Designing a minibinder against an actinomycete I36 peptidase inhibitor

The surface this binder covers is made mostly of loops, with exposed backbone, leucine and tyrosine side chains, and several charged residues. It belongs to a protein of peptidase inhibitor family I36 from Actinomycetes. All structures and binding outcomes here are computational predictions, and none has been measured.

The target sequence: MTTTRKEAPRRRLGRLALVSGAALTLFAALPMSSAYADASGTFYYESATAGSQQIVDPPLHQCTLLYHATGASNQTNATARVYFDANCEREWGTLQPGQYSNNFGSKLYSVKFGS

The starting binder, 94 residues long: GLFSKKRKSLSEENKRAFREFIRELWEREPDQEEVRRQARRAIDFLRANAGPLSEEAEDAVNDIFVYILFKRVSSGASAADLEARVEALFAALQ

In silico complex, binder last:
Amino acid sequence: MTTTRKEAPRRRLGRLALVSGAALTLFAALPMSSAYADASGTFYYESATAGSQQIVDPPLHQCTLLYHATGASNQTNATARVYFDANCEREWGTLQPGQYSNNFGSKLYSVKFGS
Amino acid sequence: GLFSKKRKSLSEENKRAFREFIRELWEREPDQEEVRRQARRAIDFLRANAGPLSEEAEDAVNDIFVYILFKRVSSGASAADLEARVEALFAALQ
């Protein structure tokens, strides 16, 4: 006779039995994080503090800081979203490939490339 | 109006803490990722201790942090200019 009551698993018992399982899940995370590709071309911008600047082949989908950008020319193959803040949260607008703005009307602090 | 909306001012103790934090960050010459992270923390700190931020105040915060990053690429960046930017932020909070 073995009366097995339903028992909640111990906090770590199943995980200990699958120690190799936790280690083997690394592949799913790493390939997703390595999905960062670059745009092709150059994002030119004017800086209130640093003069003419450029970002060559900028990373897609990553928030990139701008040194007090006052205007820009997007000569990359990707849409550039430009932001009022340093963390890509308050969008000013976009510059499509080949598009430019001579004066944003404000200093802008970050850009993200890609749709 | 019938009630004046008073903006909470940052206490002198919190101003001193913020100046010290900015000075320490300046000396470390943080990379871009750290600058973005610390800018977010600074905004959260100011909101918690001085209330909602105007666009002018938030811009002043971002200006400080991008200037800190600028030190890495320019011999013209100075602590005096940094301090002036911090004081402009405090003025924008009042």
């Amino acid at each position: 006779m073995t009366t097995t009551r339903k028992e909640a698993p111990r906090r770590r018992l199943g995980r200990l039995a699958l120690v190799s399982g936790a280690a083997l899940t690394l592949f799913a995370a790493l390939p997703m994080s390595s999905a960062y590709a670059d745009a092709s071309g150059t994002f030119y911008y004017e800086s209130a503090t640093a003069g003419s600047q450029q970002i060559v082949d900028p990373p897609l989908h990553q928030c990139t800081l701008l040194y007090h950008a006052t205007g820009a020319s997007n000569q990359t193959n990707a849409t550039a979203r430009v932001y009022f803040d340093a963390n890509c949260e308050r969008e000013w607008g976009t510059l499509q490939p080949g598009q430019y703005s001579n004066n944003f009307g404000s200093k802008l602090y970050s850009v993200k490339f890609g749709s | 109006g019938l009630f004046s909306k008073k903006r909470k001012s940052l206490s002198e103790e919190n101003k001193r803490a913020f100046r010290e934090f900015i000075r320490e960050l300046w000396e470390r010459e943080p990379d871009q990722e750290e600058v973005r992270r610390q800018a977010r923390r600074a905004i959260d700190f100011l909101r918690a201790n001085a209330g909602p931020l105007s666009e002018e105040a938030e811009d002043a915060v971002n200006d400080i942090f991008v200037y800190i990053l600028f030190k890495r690429v320019s011999s013209g960046a100075s602590a005096a200019d940094l301090e002036a930017r911090v004081e402009a932020l405090f003025a924008a909070l009042q």

On binder helix 2, Q32, V35 and R36 gather around target L65. Binder helix 3 lies against target Y67, H68 and Y109. Each candidate is made from the best design so far, called the parent, and compared with it. Target residues are marked as such, and all others are the binder's.

The first candidate combines D59->E and V73->Q, and is predicted to outperform the parent. On helix 3, E59 trades a hydrogen bond to target Y109 for a salt bridge with target K107, plausibly through its longer reach, and still rests against the tyrosine. Q73 gives up valine's contact with target Y67. Neither edit can be credited alone, and both are carried forward.

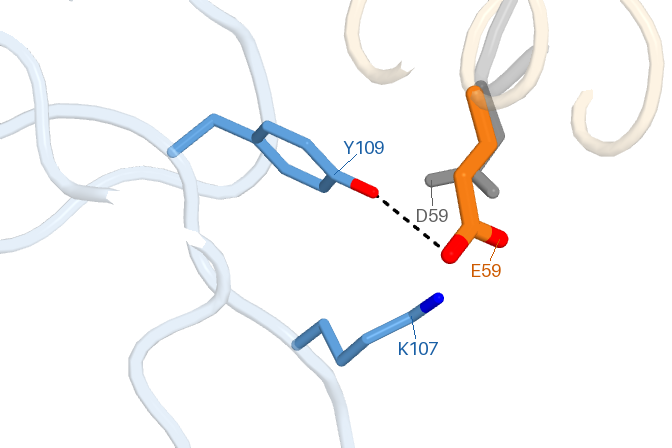
D59->E beside target K107 and Y109, with the old side chain gray, the new one orange and target residues blue. The close-ups each come from a single predicted structure, whose polar contacts are dashed; the discussion ignores those that don't recur across predictions.

Carrying R36->Q and F70->R, the binder has a far weaker predicted interaction. In the parent, R36 hydrogen-bonds to the backbone of target C63, and F70, on helix 3, covers target L65, L66 and Y67. A charge may suit that nonpolar patch poorly, but the candidate cannot be placed reliably. The parent stays.

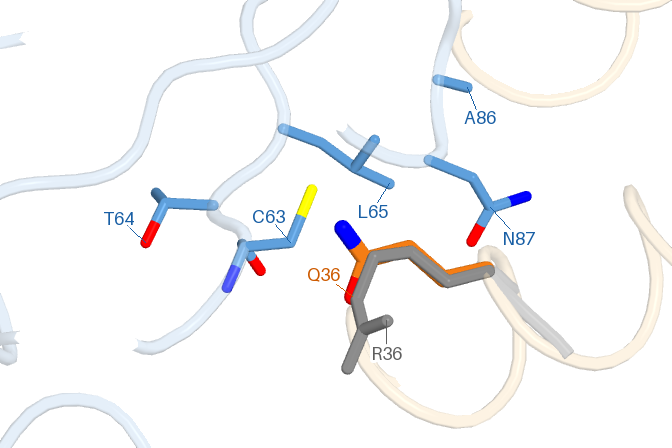
R36->Q overlaid on the parent's pose, near target C63, L65 and N87.

Together, D63->T and V66->M appear to impair modelled binding severely. The parent's D63 hydrogen-bonds to target H68, while V66 sits among target Y67, H68 and Y109. Methionine might crowd this spot, though no trustworthy pose confirms it. Both edits are dropped.

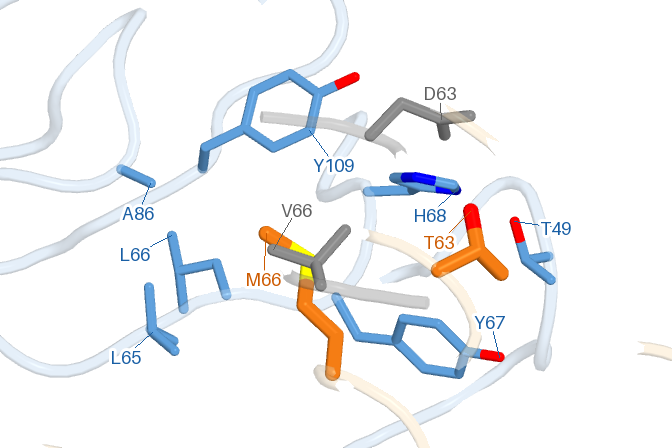
D63->T and V66->M with target Y67, H68 and Y109.

Swapping in N62->L and F70->H is expected to leave a much weaker binder, and its position is uncertain. Leucine's side chain cannot hydrogen-bond to the backbone of target A86 as N62 does, and histidine is more polar than phenylalanine. Either could matter, and neither is kept.

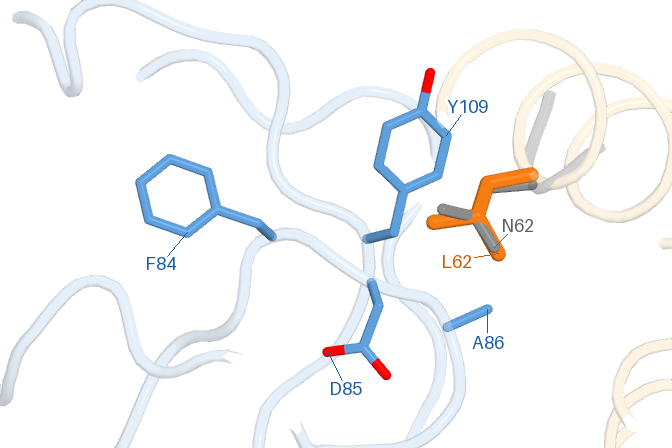
N62->L overlaid on the parent's pose, near target D85, A86 and Y109.

If Q32->H and R40->Y go ahead, the parent remains by far the better predicted binder. Its Q32 hydrogen-bonds to the backbone of target L65, and R40 pairs with target E89. Tyrosine lacks the charge for that pairing, but without a dependable pose the cause stays open.

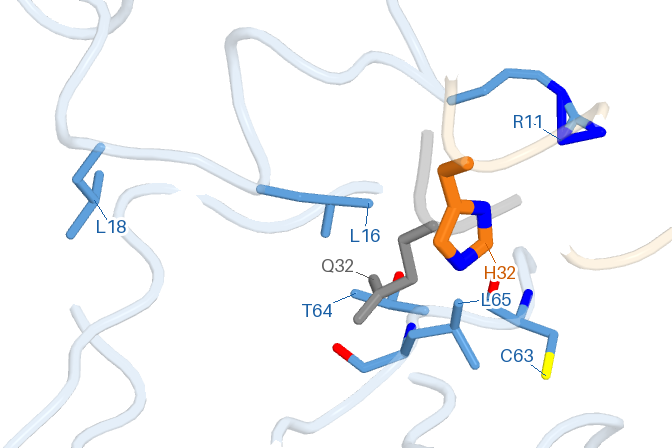
Q32->H with target C63, T64 and L65.

With E59->N alone, the computed interaction is weaker than the parent's. The shorter, neutral asparagine loses the salt bridge to target K107 and only grazes target F84 and Y109. D63 picks up bonds to target K107 and Y109, apparently without making up the loss. E59 stays.

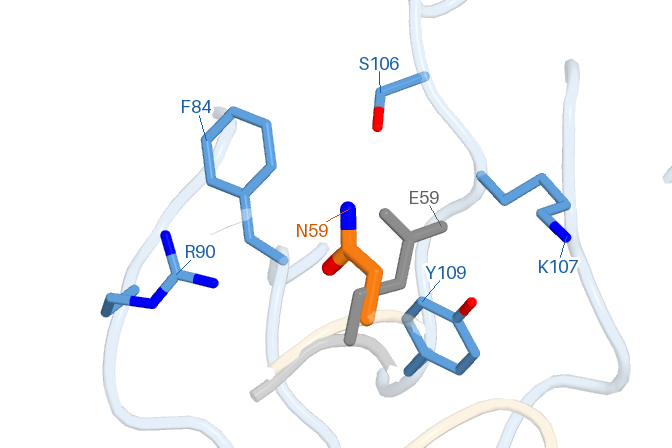
E59->N near target F84, K107 and Y109.

The pair D63->E and F70->W appears to harm predicted binding greatly and is discarded. Both edits keep their chemical class but add size, opposite target H68 and the patch around target L66 respectively. A tight fit would explain this, although the candidate's placement is unresolved.

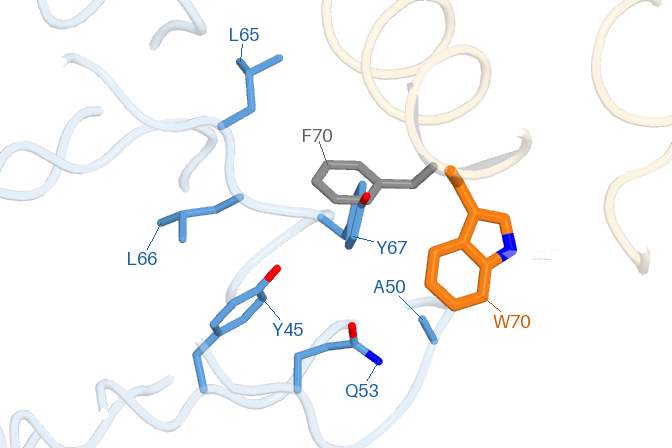
F70->W among target Y45, L65, L66 and Y67.

Introducing R36->E and F70->Y is predicted to leave a far weaker binder, so the parent stands. One edit reverses the charge beside target C63 and L65, and the other adds a hydroxyl to a packed ring. No reliable complex emerges to tell their effects apart.

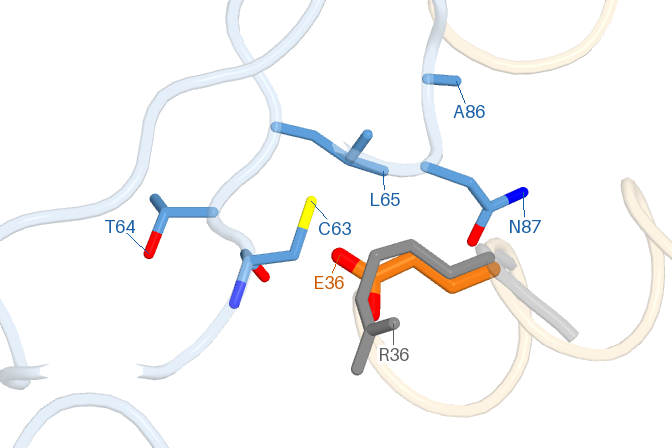
R36->E overlaid on the parent's pose, near target C63, L65 and N87.

If E58->P and E59->D are made, the parent keeps a wide lead in predicted binding. E58 only brushes target R90, but proline may disturb helix 3 because it lacks a backbone amide hydrogen. D59 loses the bridge to target K107 and most contact with target Y109, again suggesting that length matters here.

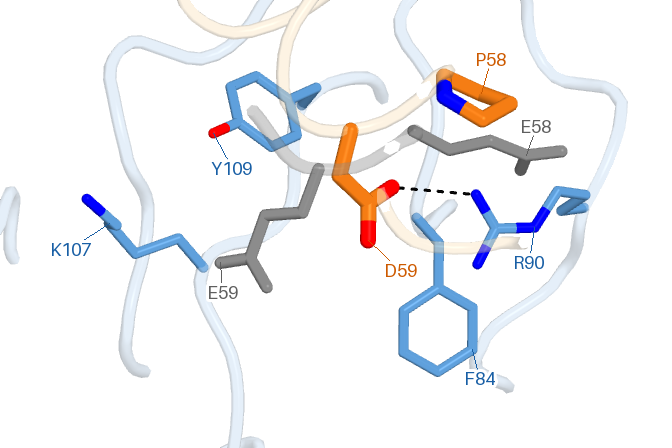
E58->P and E59->D with target R90, K107 and Y109.

Carrying R36->I, the binder forms a stronger predicted interaction than the parent. Isoleucine gives up the hydrogen bond to target C63, yet still nestles against target C63 and L65, and now also against target N87, to which its backbone stays bonded. A compact hydrophobic side chain seems to suit this site better than a flexible, charged one. This candidate becomes the parent.

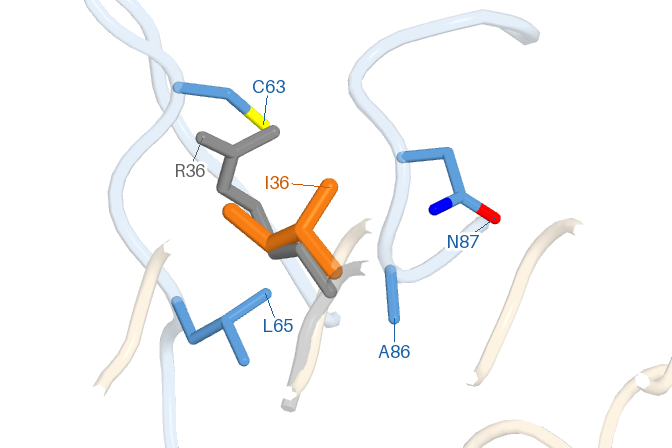
R36->I with target C63, L65, A86 and N87.

Q32->N with D63->H appears to weaken computed binding sharply, and neither is retained. N32 bonds to the backbone of target C63 and L65 but loses glutamine's packing against that leucine. H63 still bonds to target H68. The lost packing or lost negative charge may be responsible, and preserving hydrogen bonds is evidently not enough.

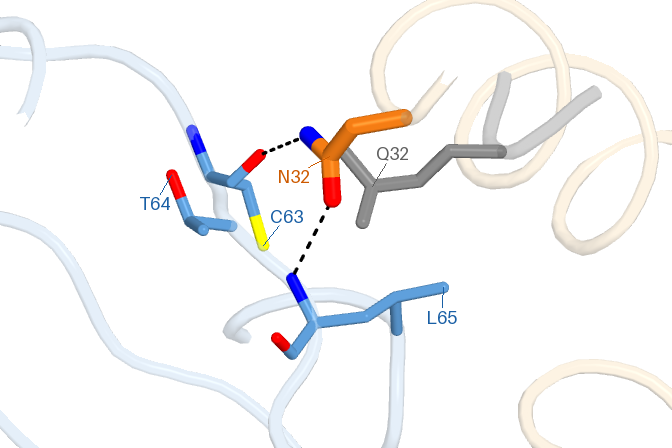
Q32->N with target C63, T64 and L65.

Swapping in R41->E and N62->S is expected to give a stronger binder. The smaller serine keeps asparagine's contacts, including the bond to the backbone of target A86. Position 41, on helix 2, has no lasting target contact before or after. Elsewhere, R47 and E55 gain salt bridges with target E89 and R90 respectively, while I36 lets go of target N87. The new bridges may explain the gain, but neither edit is isolated. Both pass into the parent.

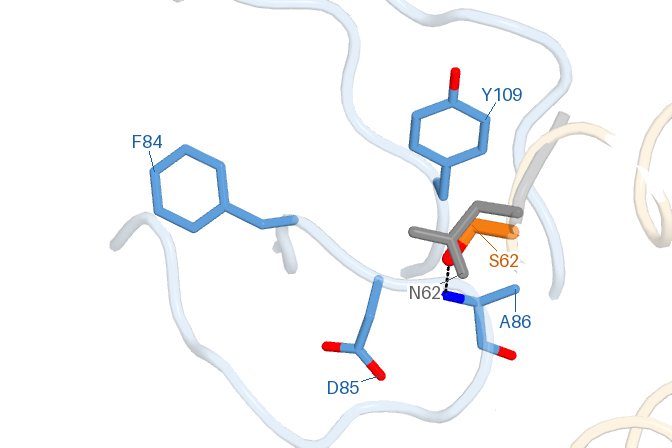
N62->S with target F84, D85, A86 and Y109.

If Q32->R and I43->V go ahead, the parent remains the better binder in the prediction. R32 bonds to the backbone of target C63 but abandons target T64 and L65, and the binder shifts. Position 43 only skims target N87 either way, so the edit at 32 is the likelier cause.

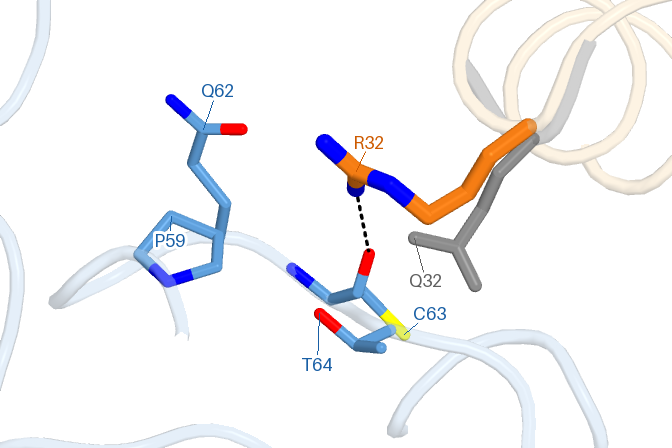
Q32->R near target Q62, C63 and T64, with the parent overlaid on the new pose.

With E55->D and F70->Y, the modelled interaction is far weaker than the parent's. D55, on helix 3, keeps the salt bridge to target R90 but no longer lies against it. Y70 retains target Y67 and loses target L65 and L66, perhaps because its hydroxyl is hard to bury. Both edits are set aside.

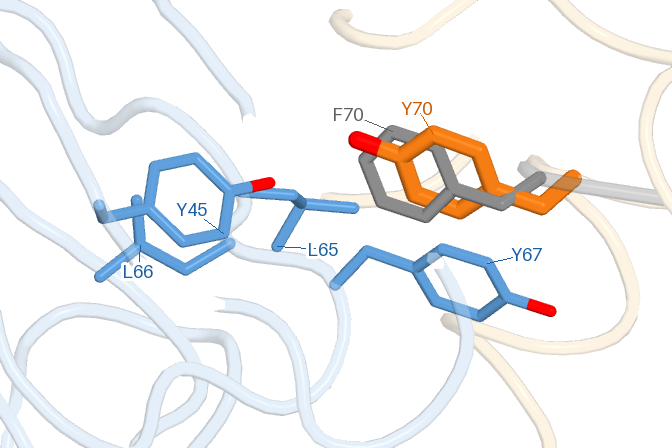
F70->Y with target Y45, L65, L66 and Y67.

Combining D63->E and F70->Q appears to impair predicted binding heavily, leaving the parent in place. E63 adds a hydrogen bond to target Y109 and a salt bridge to target K107, while Q70 loses target L65 and L66. The added polar contacts seem unable to replace hydrophobic packing.

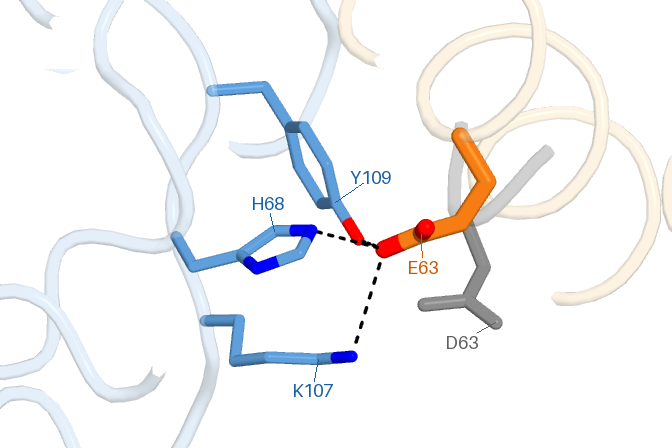
D63->E with target H68, K107 and Y109.

Bringing in I36->L and F70->E is predicted to leave a much weaker binder. Leucine, branched differently from isoleucine, keeps target L65 but loses target C63. E70 leaves phenylalanine's patch and hydrogen-bonds to target T49 and H68, as might be expected of a charge avoiding burial. Neither edit is adopted.

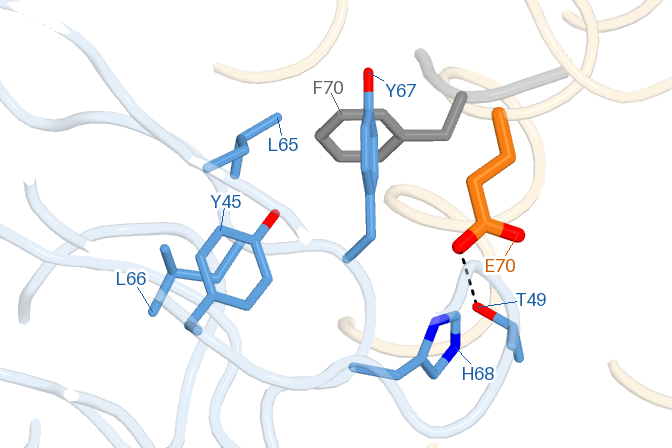
F70->E with target T49, L65, L66, Y67 and H68.

The best design overall carries R36->I, R41->E, D59->E, N62->S and V73->Q. It is predicted to bind far better than the start, with a confidently modelled interface.

Its sequence: GLFSKKRKSLSEENKRAFREFIRELWEREPDQEEVIRQAREAIDFLRANAGPLSEEAEEAVSDIFVYILFKRQSSGASAADLEARVEALFAALQ

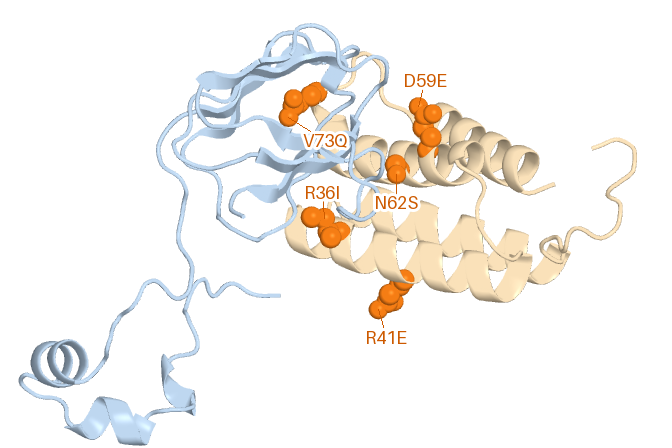
The final complex, with the target pale blue, the binder pale orange and side chains that differ from the start as orange spheres.

The predictions favor hydrophobic cover around target L65, supplied by V35, I36, L69 and F70, with glutamine at 32 both packing there and bonding to the backbone. Along helix 3, they favor glutamate at 59 against target Y109, a small polar serine at 62, aspartate at 63 for target H68 and valine at 66. R47 and E55 complement the charges of target E89 and R90. The evidence is cleanest for I36 and E59, where single edits isolate the effect.

The predictions argue against shortening 59, putting proline in helix 3, and replacing Q32, D63 or F70. Every candidate that loses F70 fares far worse, even with another aromatic ring in its place, though each also carries a second edit. On this surface, the favored designs keep their close packing rather than trading it for extra polar bonds.